# Side-chain replacements in an antibody Fv against dTTP/UTP pyrophosphatase

Target, a dTTP/UTP pyrophosphatase from Bacteroidota: MIPKNLENYRIVLASKSPRRQQLLADLGIDFETEIHEVDEVFPEGLPMEEIPQYLARLKAEPFVETLKEKDLVITSDTIVYVDGEVLGKPADYEEAVAMLQKLSGRRHEVVTGVCLTSTTKQVSFASVTDVFFKELSQEEIDYYITHYKPYDKAGAYGIQEWIGYIGIERIEGSYFNVMGLPVQHLYEELSKW

Starting antibody Fv: VH: QVELVQSGAEVKKPGESLKISCKGSGYTFTFFFIGWVRQAPGKGLEWMGIINPFRLITRYSPSFQGQVTISADKSISTAYLQWSSLKASDTAMYYCARASILYIGNGFDYWGQGTLVTVSS VL: DIALTQPASVSGSPGQSITISCTGTSSDVRGLDTVSWYQQHPGKAPKLMIYEGSKRPSGVSNRFSGSKSGNTASLTISGLQAEDEADYYCSSYTLKLRRYVFGGGTKLTVL

Folding the sequences together gives this model.
């Protein structure tokens, strides 16, 4: 159910992610998809919660000049953060193995930044979920990468896939945030628009 | 401690060029926009423009577009304001100030001490 | 063009509360949620007193508060003190024009 204050808005989700599209649709919100690619570079050493907000705001920049009254653009970015290091999407098999080895047997954070942009207002926020992996065997890592091909996912994994079933012992925070969109927090921010 | 230190006062004649500087210390320079603000004698504050020192992208107030050049050298944590040909009406105090790279609308939390530029014939 | 209008001056006695207004001149500034306020003593750089409409930076007295109503933001100074005598500027960022705008400034006199 779209919040009443946004009933006449054109909502744009700037994401190619099928998961983010499905999550927003599951809120009962009609939206259009439109993407303008940006070079996703951020200053090294930014605080954890600022990194994905910076990137979400950067992704919003191409829209600013073409927005019309009652347009609302949703941009987002999700990072996997472990030991002060950001894990992006793996470029190949070897990088995917290295990422999963780094996450194995320890806690990491999944941080999604969301930016909401209209002609007169721009707001961003970050949502953090702690994720706890068991120690993964090399066989489990190889099996997951070979069969699920997680090259489109930060940290080389999707919580909703086999590796989440067998490897994630617990989370502290929103499950949907780990999937790529913190829909509970997003709904609250939309309701306050 | 966060500090923005500006270059010293300048006395110039109309038509001369000038480049003044703003050096940031005590923080990571690329995490903040650097903005330039003019204050003519006895007048209020005027925003001139900003630079993202990480991306090296500038934006100018319409009043100053084409009148000055804002630049930065992140390797030495320094931003610059530059005129190719000064006018008497450029006589003013010039401040640099920083704002979070996330959003300039959060305001400028630290300011330089100011650089007085005097342009007289 | 976008402008923020402030009174040229306000005055008050020690211990009183005063309010300085900041009014947007177009519909594009009706959402003054990101209004900031600056204090400037003579010969000194401005100091950020209020950001995001009502938040105070560390080290700023709780005597300073920000609020808004419609197209007008307000800075309220309670328990007025002699050192509060200064120029005060509001500011806002307009995303549509990608422009940061200062108000004309208000001179506060403490009698």
């Amino acid at each position: 159910m779209i919040p009443k204050n946004l009933e006449n808005y054109r909502i744009v989700l700037a994401s190619k992610s099928p998961r983010r599209q499905q999550l927003l649709a599951d809120l009962g919100i009609d939206f259009e998809t439109e993407i303008h690619e940006v070079d996703e570079v951020f200053p090294e050493g930014l605080p954890m919660e600022e990194i994905p907000q910076y990137l979400a705001r950067l992704k919003a920049e191409p829209f600013v000049e073409t927005l019309k009254e009652k347009d609302l653009v949703i941009t987002s970015d999700t990072i996997v953060y472990v030991d002060g290091e950001v894990l992006g999407k793996p470029a190949d098999y070897e990088e995917a193995v290295a990422m999963l080895q780094k996450l194995s047997g320890r806690r990491h954070e999944v941080v999604t930044g969301v930016c909401l942009t209209s002609t007169t207002k721009q707001v961003s926020f970050a949502s953090v979920t702690d994720v706890f992996f068991k120690e993964l065997s090399q066989e489990e890592i190889d099996y997951y990468i070979t069969h699920y091909k997680p090259y489109d996912k930060a940290g080389a994994y999707g919580i909703q896939e086999w590796i989440g079933y067998i490897g994630i012992e617990r989370i502290e925070g929103s499950y949907f945030n780990v999937m790529g969109l913190p829909v509970q927090h997003l709904y609250e921010e939309l309701s306050k628009w | 401690q966060v500090e923005l230190v500006q270059s010293g006062a300048e006395v110039k004649k109309p038509g001369e060029s000038l480049k003044i500087s703003c050096k940031g210390s005590g923080y990571t320079f690329t995490f903040f926009f650097i903005g330039w603000v003019r204050q003519a004698p006895g007048k209020g504050l005027e925003w001139m423009g900003i630079i993202n020192p990480f991306r090296l992208i500038t934006r100018y107030s319409p009043s100053f577009q084409g009148q000055v050049t804002i630049s930065a050298d992140k390797s030495i944590s320094t931003a610059y304001l530059q005129w190719s040909s000064l006018k008497a009406s450029d006589t003013a105090m010039y401040y640099c100030a920083r704002a979070s790279i996330l959003y300039i609308g959060n305001g400028f939390d630290y300011w330089g001490q100011g650089t007085l530029v005097t342009v007289s014939s | 063009d976008i402008a923020l209008t402030q009174p040229a001056s306000v005055s008050g006695s020690p211990g009183q509360s005063i309010t300085i207004s900041c009014t947007g001149t177009s519909s594009d500034v009706r959402g003054l949620d990101t209004v900031s306020w600056y204090q400037q003593h003579p010969g000194k750089a401005p100091k950020l007193m209020i950001y995001e409409g009502s938040k105070r930076p560390s080290g700023v007295s709780n005597r300073f508060s920000g609020s808004k109503s419609g197209n007008t933001a307000s800075l309220t100074i309670s328990g007025l003190q002699a050192e509060d005598e200064a120029d005060y500027y509001c500011s806002s960022y307009t995303l549509k024009l990608r422009r940061y705008v200062f108000g004309g400034g208000t001179k506060l006199t403490v009698l």

Antibody residues carry the prefix H: (heavy chain) or L: (light chain), and target residues carry none. Numbering is sequential along each chain. All structures were predicted, and every effect came from comparing modelled interfaces rather than from measurement.

The heavy chain covered the target loop from V41 to L46 and the helical residues E50, Q53, Y54, R57 and L58. The light chain met E61 and V64, along with K121 and Q122, where a loop entered a strand. Each candidate was built from and compared with the template, meaning the best design up to that point.

## Candidate 1: H:G105->Q

H:G105, in CDR-H3, had no consistent contact with the target. Once glutamine was introduced, the predicted interaction weakened, and the template was kept. The candidate could not be placed reliably on the target, so no contacts explained the loss.

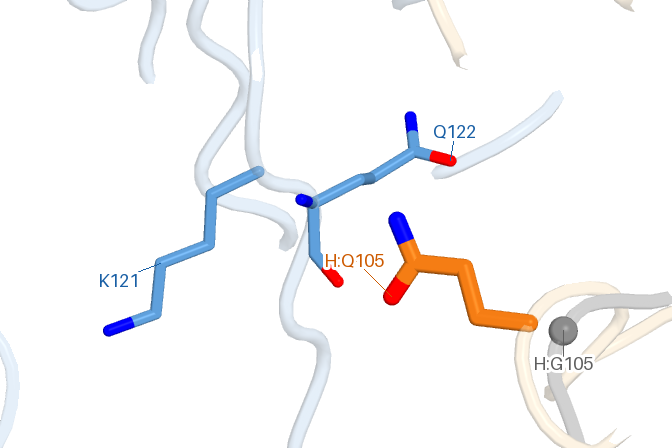
H:G105->Q is shown with the old side chain gray, the new one orange, and target residues K121 and Q122 blue. In every panel, a dashed line is a polar contact in that particular model; the text follows the consensus of the predictions, so the two can differ.

## Candidate 2: H:Y103->S

H:Y103, also in CDR-H3, rested against R57. Serine was predicted to make the antibody bind worse, so tyrosine stayed. No dependable binding arrangement emerged; a side chain this small probably could not supply the surface that the ring had offered.

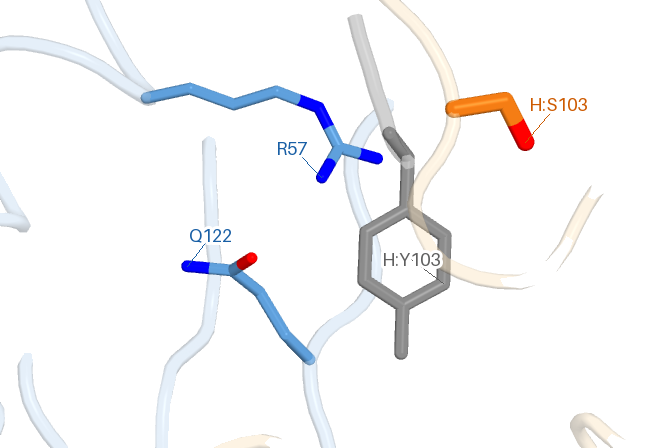
H:Y103->S is shown with target R57 and Q122.

## Candidate 3: L:L95->I

L:L95, in CDR-L3, lay against V64 and Q122. In the modelling, isoleucine appeared to boost binding, and this candidate became the template.

L:I95 kept those neighbours and added K121. Isoleucine has the same size as leucine but branches nearer the backbone, which may have fitted the nonpolar parts of these residues more closely.

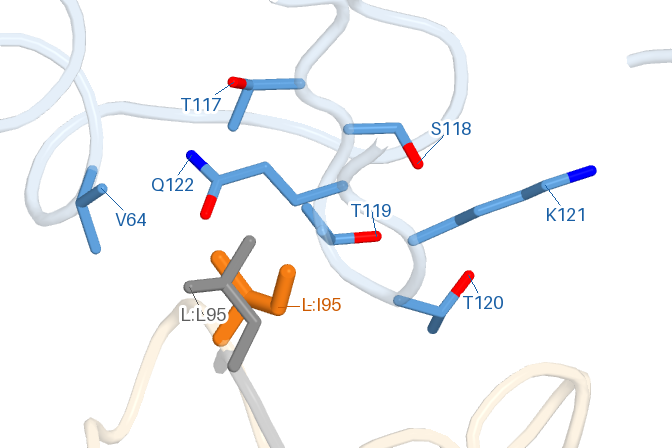
L:L95->I is shown with target V64 and T117 through Q122.

## Candidate 4: H:Y103->N

In the new template, H:Y103 touched R57 and Q122. After its replacement by asparagine, the antibody showed a large loss in predicted affinity, and tyrosine was retained.

The modelled complex was too uncertain to interpret. Together with serine, asparagine suggested that a short polar group could not substitute for the reach and bulk of tyrosine.

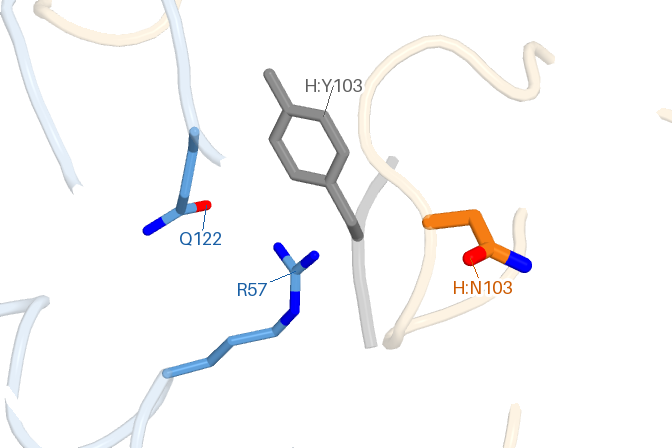
H:Y103->N is shown with target R57 and Q122.

## Candidate 5: H:L102->W

H:L102, in CDR-H3, nestled among E50, Q53 and Y54, while its backbone hydrogen-bonded to R57. The tryptophan variant's predicted grip was far looser than the template's, and it was set aside. It had no trustworthy placement, possibly because the indole was too bulky for this spot on the helix.

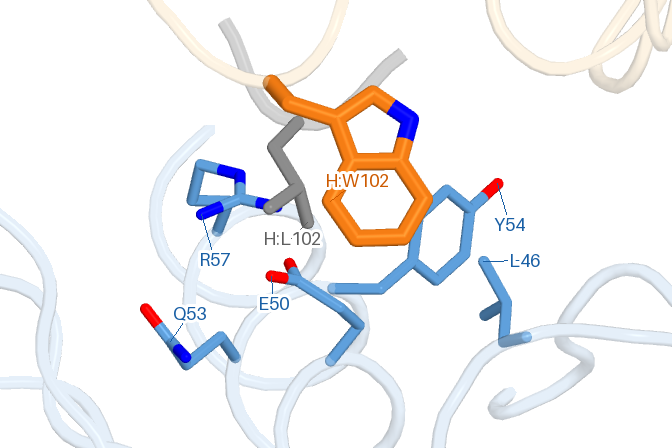
H:L102->W is shown with target L46, E50, Q53, Y54 and R57.

## Candidate 6: H:G105->Q and L:G31->I

Glutamine replaced H:G105, which had no regular target partner, and isoleucine replaced L:G31, which grazed T120 from CDR-L1. Once both were introduced, the predicted interaction strengthened greatly, and both entered the template.

H:Q105 hydrogen-bonded to the backbone of T120 and Q122, and L:I31 settled against T120. Nearby, L:D28 gained packing and a hydrogen bond with T120, and L:R30 bonded to Y9. A salt bridge from H:R59 to E61 disappeared, as did the contact of H:Y103 with R57.

Glutamine alone had fared worse in the starting design, so its value seemed to depend on its surroundings, now including L:I31 and L:I95. The two chains may have held the T120 loop jointly, but neither replacement could be credited separately.

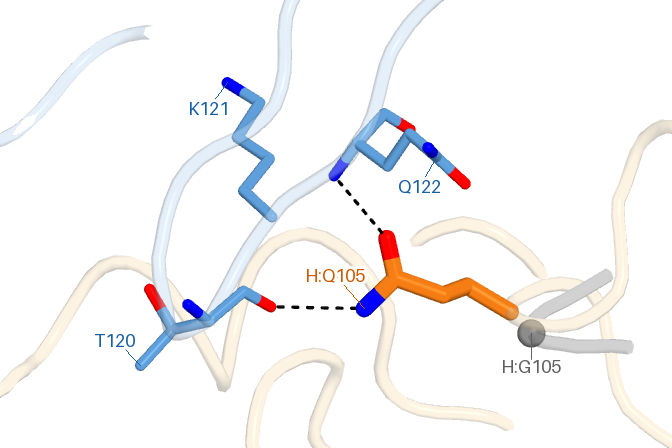
H:G105->Q is shown with target T120, K121 and Q122.

## Candidate 7: L:R30->G and L:I31->L

L:R30 hydrogen-bonded to Y9, and L:I31 leaned on T120. Replacing them with glycine and leucine, respectively, was predicted to make the antibody bind far worse. Neither was kept.

L:G30 only brushed T120, and L:L31 found no lasting contact. Also gone were the hydrogen bond from L:D28 to T120, the salt bridge from L:D33 to K121 and a backbone bond between L:I95 and T119. Such widespread losses suggested that the pair had unsettled the light chain's seating.

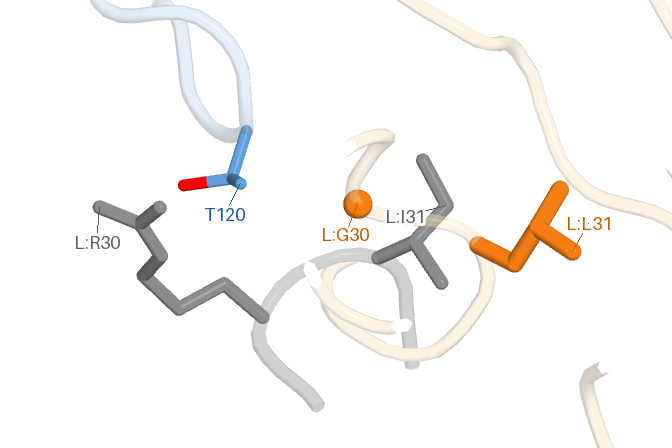
L:R30->G and L:I31->L are shown with target T120, the old binder overlaid on the new pose.

## Candidate 8: H:L102->H

Histidine took the place of H:L102, which sat against E50, Q53 and Y54. In the prediction, this appeared to compromise binding severely, and leucine remained. No clear bound position emerged. A flat, polar ring was presumably a poor match for a surface that suited a branched hydrocarbon.

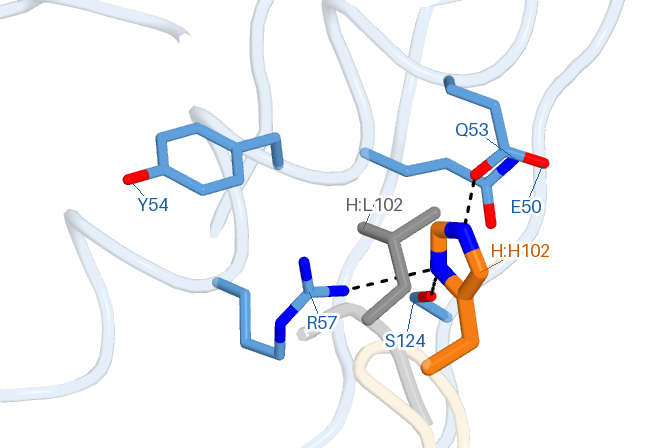
H:L102->H is shown with target E50, Q53, Y54, R57 and S124.

## Candidate 9: H:Q105->L

H:Q105 hydrogen-bonded to the backbone of T120 and Q122. After the change to leucine, computed affinity fell far below that of the template, which was retained.

The docking was too doubtful to yield contacts. Leucine's side chain cannot form hydrogen bonds, so it may have left the target's polar backbone without a partner.

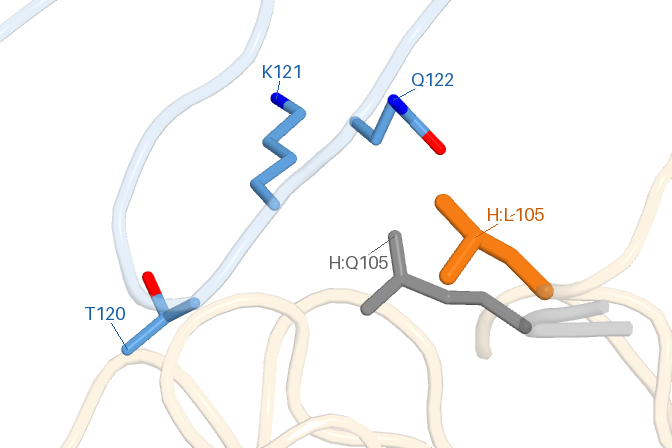
H:Q105->L is shown with target T120, K121 and Q122, the variant overlaid on the earlier design's pose.

## Candidate 10: L:R30->N

Asparagine replaced L:R30, the hydrogen-bond partner of Y9. This variant's modelled grip was looser than before, so arginine stayed.

L:N30 merely skimmed T120, while L:I31 lost its packing there and L:D33 lost its salt bridge to K121. The long arginine probably helped to position the rest of CDR-L1, since its replacement alone disturbed these neighbours.

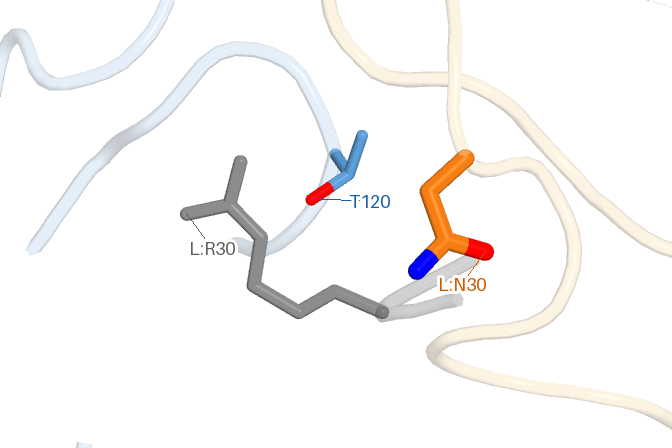
L:R30->N is shown with target T120, the old binder overlaid on the new pose.

## Candidate 11: H:Q105->N

The amide of H:Q105 reached the backbone of T120 and Q122. Once asparagine, one carbon shorter, was introduced, the computed interaction weakened, and glutamine was kept.

H:N105 bonded only to the Q122 backbone. H:L102 lost Y54, and the backbone bond to R57 passed from H:L102 to H:I101. The shorter reach may have made CDR-H3 shift at the expense of its helix contacts.

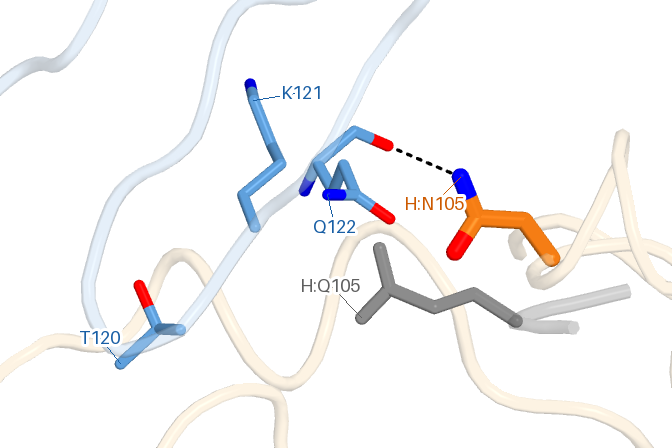
H:Q105->N is shown with target T120, K121 and Q122.

## Candidate 12: H:N52->D

H:N52, in CDR-H2, made no persistent target contact. Aspartate was predicted to make the antibody bind better and was carried into the template.

H:D52 touched Y54 only lightly, so the contacts did not explain the gain. Aspartate adds negative charge with little change in shape, and longer-range attraction to R57 was one possibility.

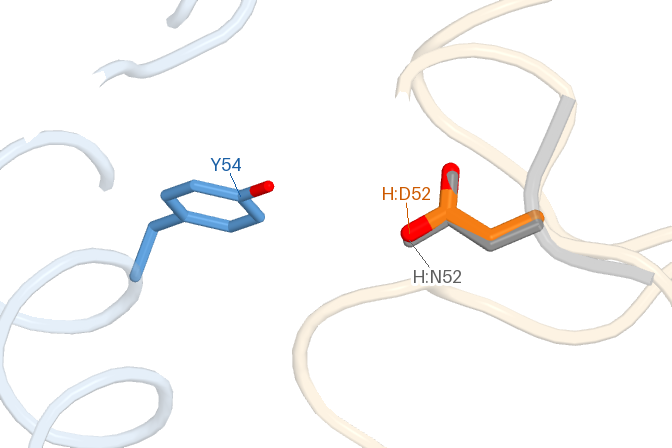
H:N52->D is shown with target Y54.

## Candidate 13: H:L102->N and L:K96->Y

H:L102 lay among E50, Q53 and Y54. L:K96, in CDR-L3, hydrogen-bonded to the backbone of E65 and L67, and held T119 through packing and a backbone bond. After the respective changes to asparagine and tyrosine, predicted affinity dropped sharply, and the template stood.

H:N102 made only glancing contact with R57 and S124. L:Y96 kept T119 but lost E65 and L67, and H:Q105 lost its bond to T120. New links from H:R59 to E61 and from the H:I101 backbone to R57 did not compensate. Earlier results made the missing leucine the likelier cause, though this pair could not establish that.

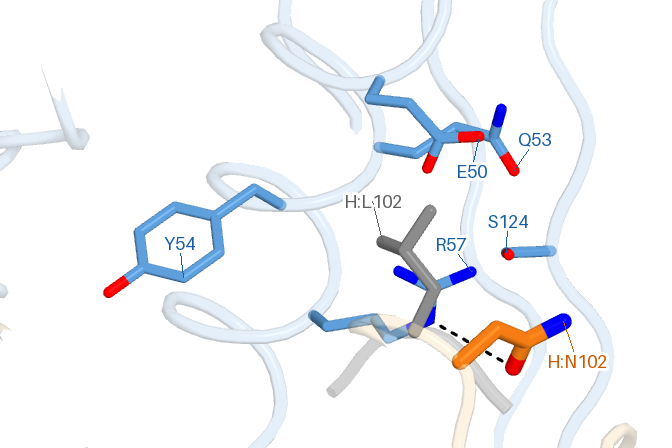
H:L102->N is shown with target E50, Q53, Y54, R57 and S124.

## Candidate 14: L:K96->N

Here L:K96 alone, the partner of E65, L67 and T119, became asparagine. The variant's predicted grip was about as tight as before, and the template kept lysine.

L:N96 preserved the packing and backbone bond with T119, but not the bonds to E65 and L67. H:R59 gained a salt bridge to E65, and L:I95 came to rest against T119. Either the lysine's side-chain bonds mattered little or these gains offset them.

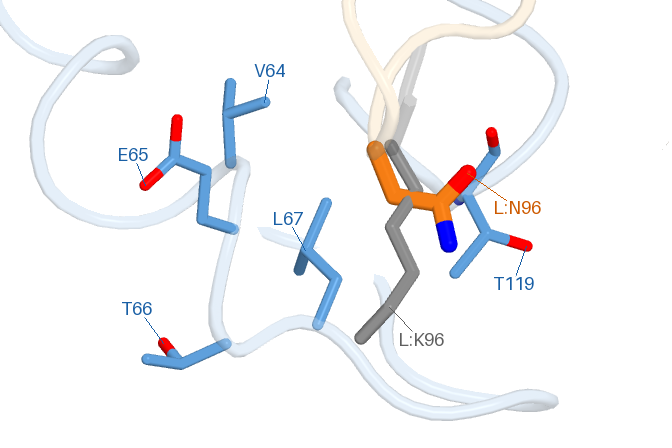
L:K96->N is shown with target V64 through L67 and T119.

## Candidate 15: H:Q105->F

H:Q105 still bonded to the backbone of T120 and Q122. Once phenylalanine was introduced, the modelled interaction weakened, and the replacement was dropped.

The ring lay against K121 and Q122. H:L102 lost Y54 and ceded its R57 bond to H:I101, H:Y103 lost a hydrogen bond to Q53, and H:R55 approached the like-charged R57. Ring packing may have offered some compensation that leucine could not, but apparently less than the amide had provided.

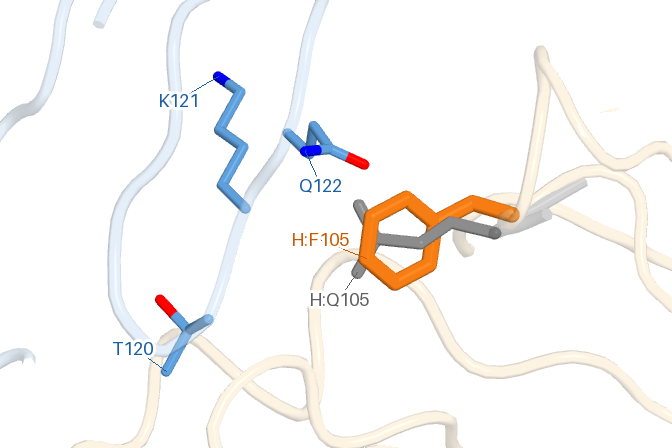
H:Q105->F is shown with target T120, K121 and Q122.

## Candidate 16: H:R55->Y and L:R98->M

H:R55, in CDR-H2, touched L58 and formed a salt bridge with E61. L:R98, in CDR-L3, touched V64, bonded to the E61 backbone and paired with E65. In the modelling, replacing them with tyrosine and methionine appeared to compromise binding greatly, so both arginines stayed.

H:Y55 contacted Y54 and L58 and bonded to the backbone of D39 and V41, while L:M98 kept only V64. Elsewhere, H:T30 met P43, H:D52 paired with R57, and H:R59 with E61. However, hydrogen bonds were lost from H:L102 to R57, H:Y103 to Q53 and H:Q105 to T120. Removing positive charge beside the glutamates and disturbing CDR-H3 probably outweighed the gains, although each replacement's share was unknown.

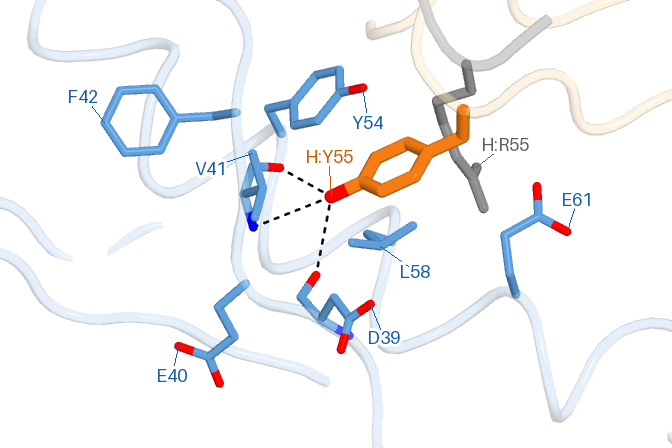
H:R55->Y is shown with target D39 through F42, Y54, L58 and E61.

## Candidate 17: H:L102->D and L:D33->S

H:L102 contacted E50, Q53 and Y54, and L:D33, in CDR-L1, formed a salt bridge with K121. After their replacement by aspartate and serine, the antibody showed a large loss in expected affinity, and neither change was adopted.

No credible complex was obtained. Repulsion between aspartate and E50 and removal of the charge facing K121 were both plausible causes, but they could not be separated.

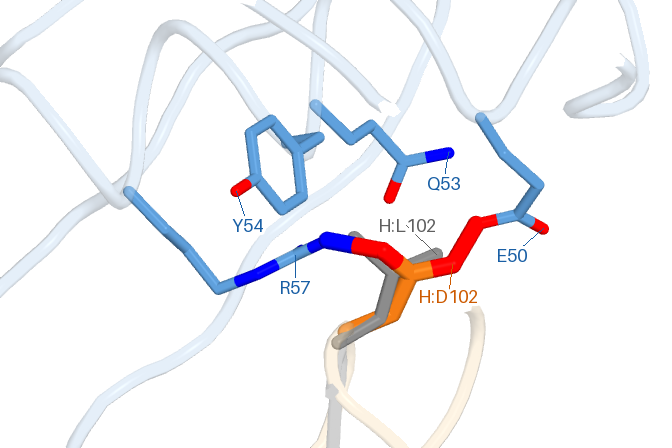
H:L102->D is shown with target E50, Q53, Y54 and R57.

## The design with H:N52->D, H:G105->Q, L:G31->I and L:L95->I

Candidate 12 was the best overall, with predicted binding far better than that of the starting design.

Its sequence: VH: QVELVQSGAEVKKPGESLKISCKGSGYTFTFFFIGWVRQAPGKGLEWMGIIDPFRLITRYSPSFQGQVTISADKSISTAYLQWSSLKASDTAMYYCARASILYIQNGFDYWGQGTLVTVSS VL: DIALTQPASVSGSPGQSITISCTGTSSDVRILDTVSWYQQHPGKAPKLMIYEGSKRPSGVSNRFSGSKSGNTASLTISGLQAEDEADYYCSSYTIKLRRYVFGGGTKLTVL

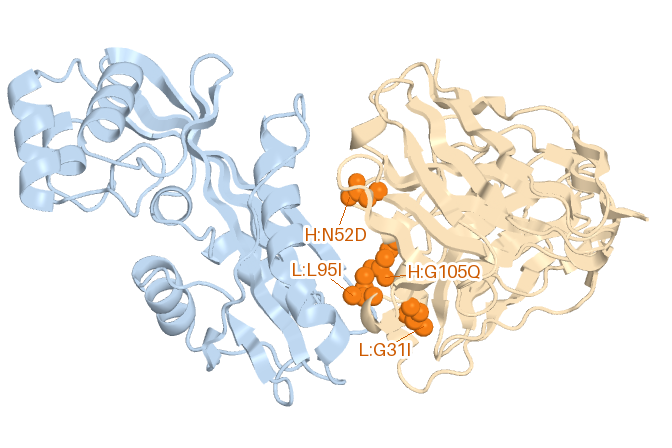
The whole final complex is shown with the target pale blue, the binder pale orange, and side chains that differ from the start as orange spheres.

## What the target wanted from a binder

Along the target helix, the predictions favored a medium-sized aliphatic side chain at H:L102 and a large aromatic one at H:Y103. H:F31 and H:F54 covered the V41 to L46 loop and H:I101 met Y54, though these were never varied. Aspartate was preferred to asparagine at H:52, and H:R55 and L:R98, tested only together, supplied positive charge opposite E61 and E65.

Around T119 to Q122, the predictions favored a long amide at H:Q105 to reach the target backbone, in combination with isoleucines at L:31 and L:95. The long, polar L:R30 reached Y9 and W193, and the acidic L:D33, never varied alone, paired with K121. L:K96 tolerated asparagine.

The models argued against rings or short polar groups at H:102, small residues at H:103, shorter or nonpolar substitutes for H:Q105, shortening L:R30, and removing both arginines facing the glutamates. They also gave little reward for new contacts that came at the cost of the hold around H:L102 and H:Q105.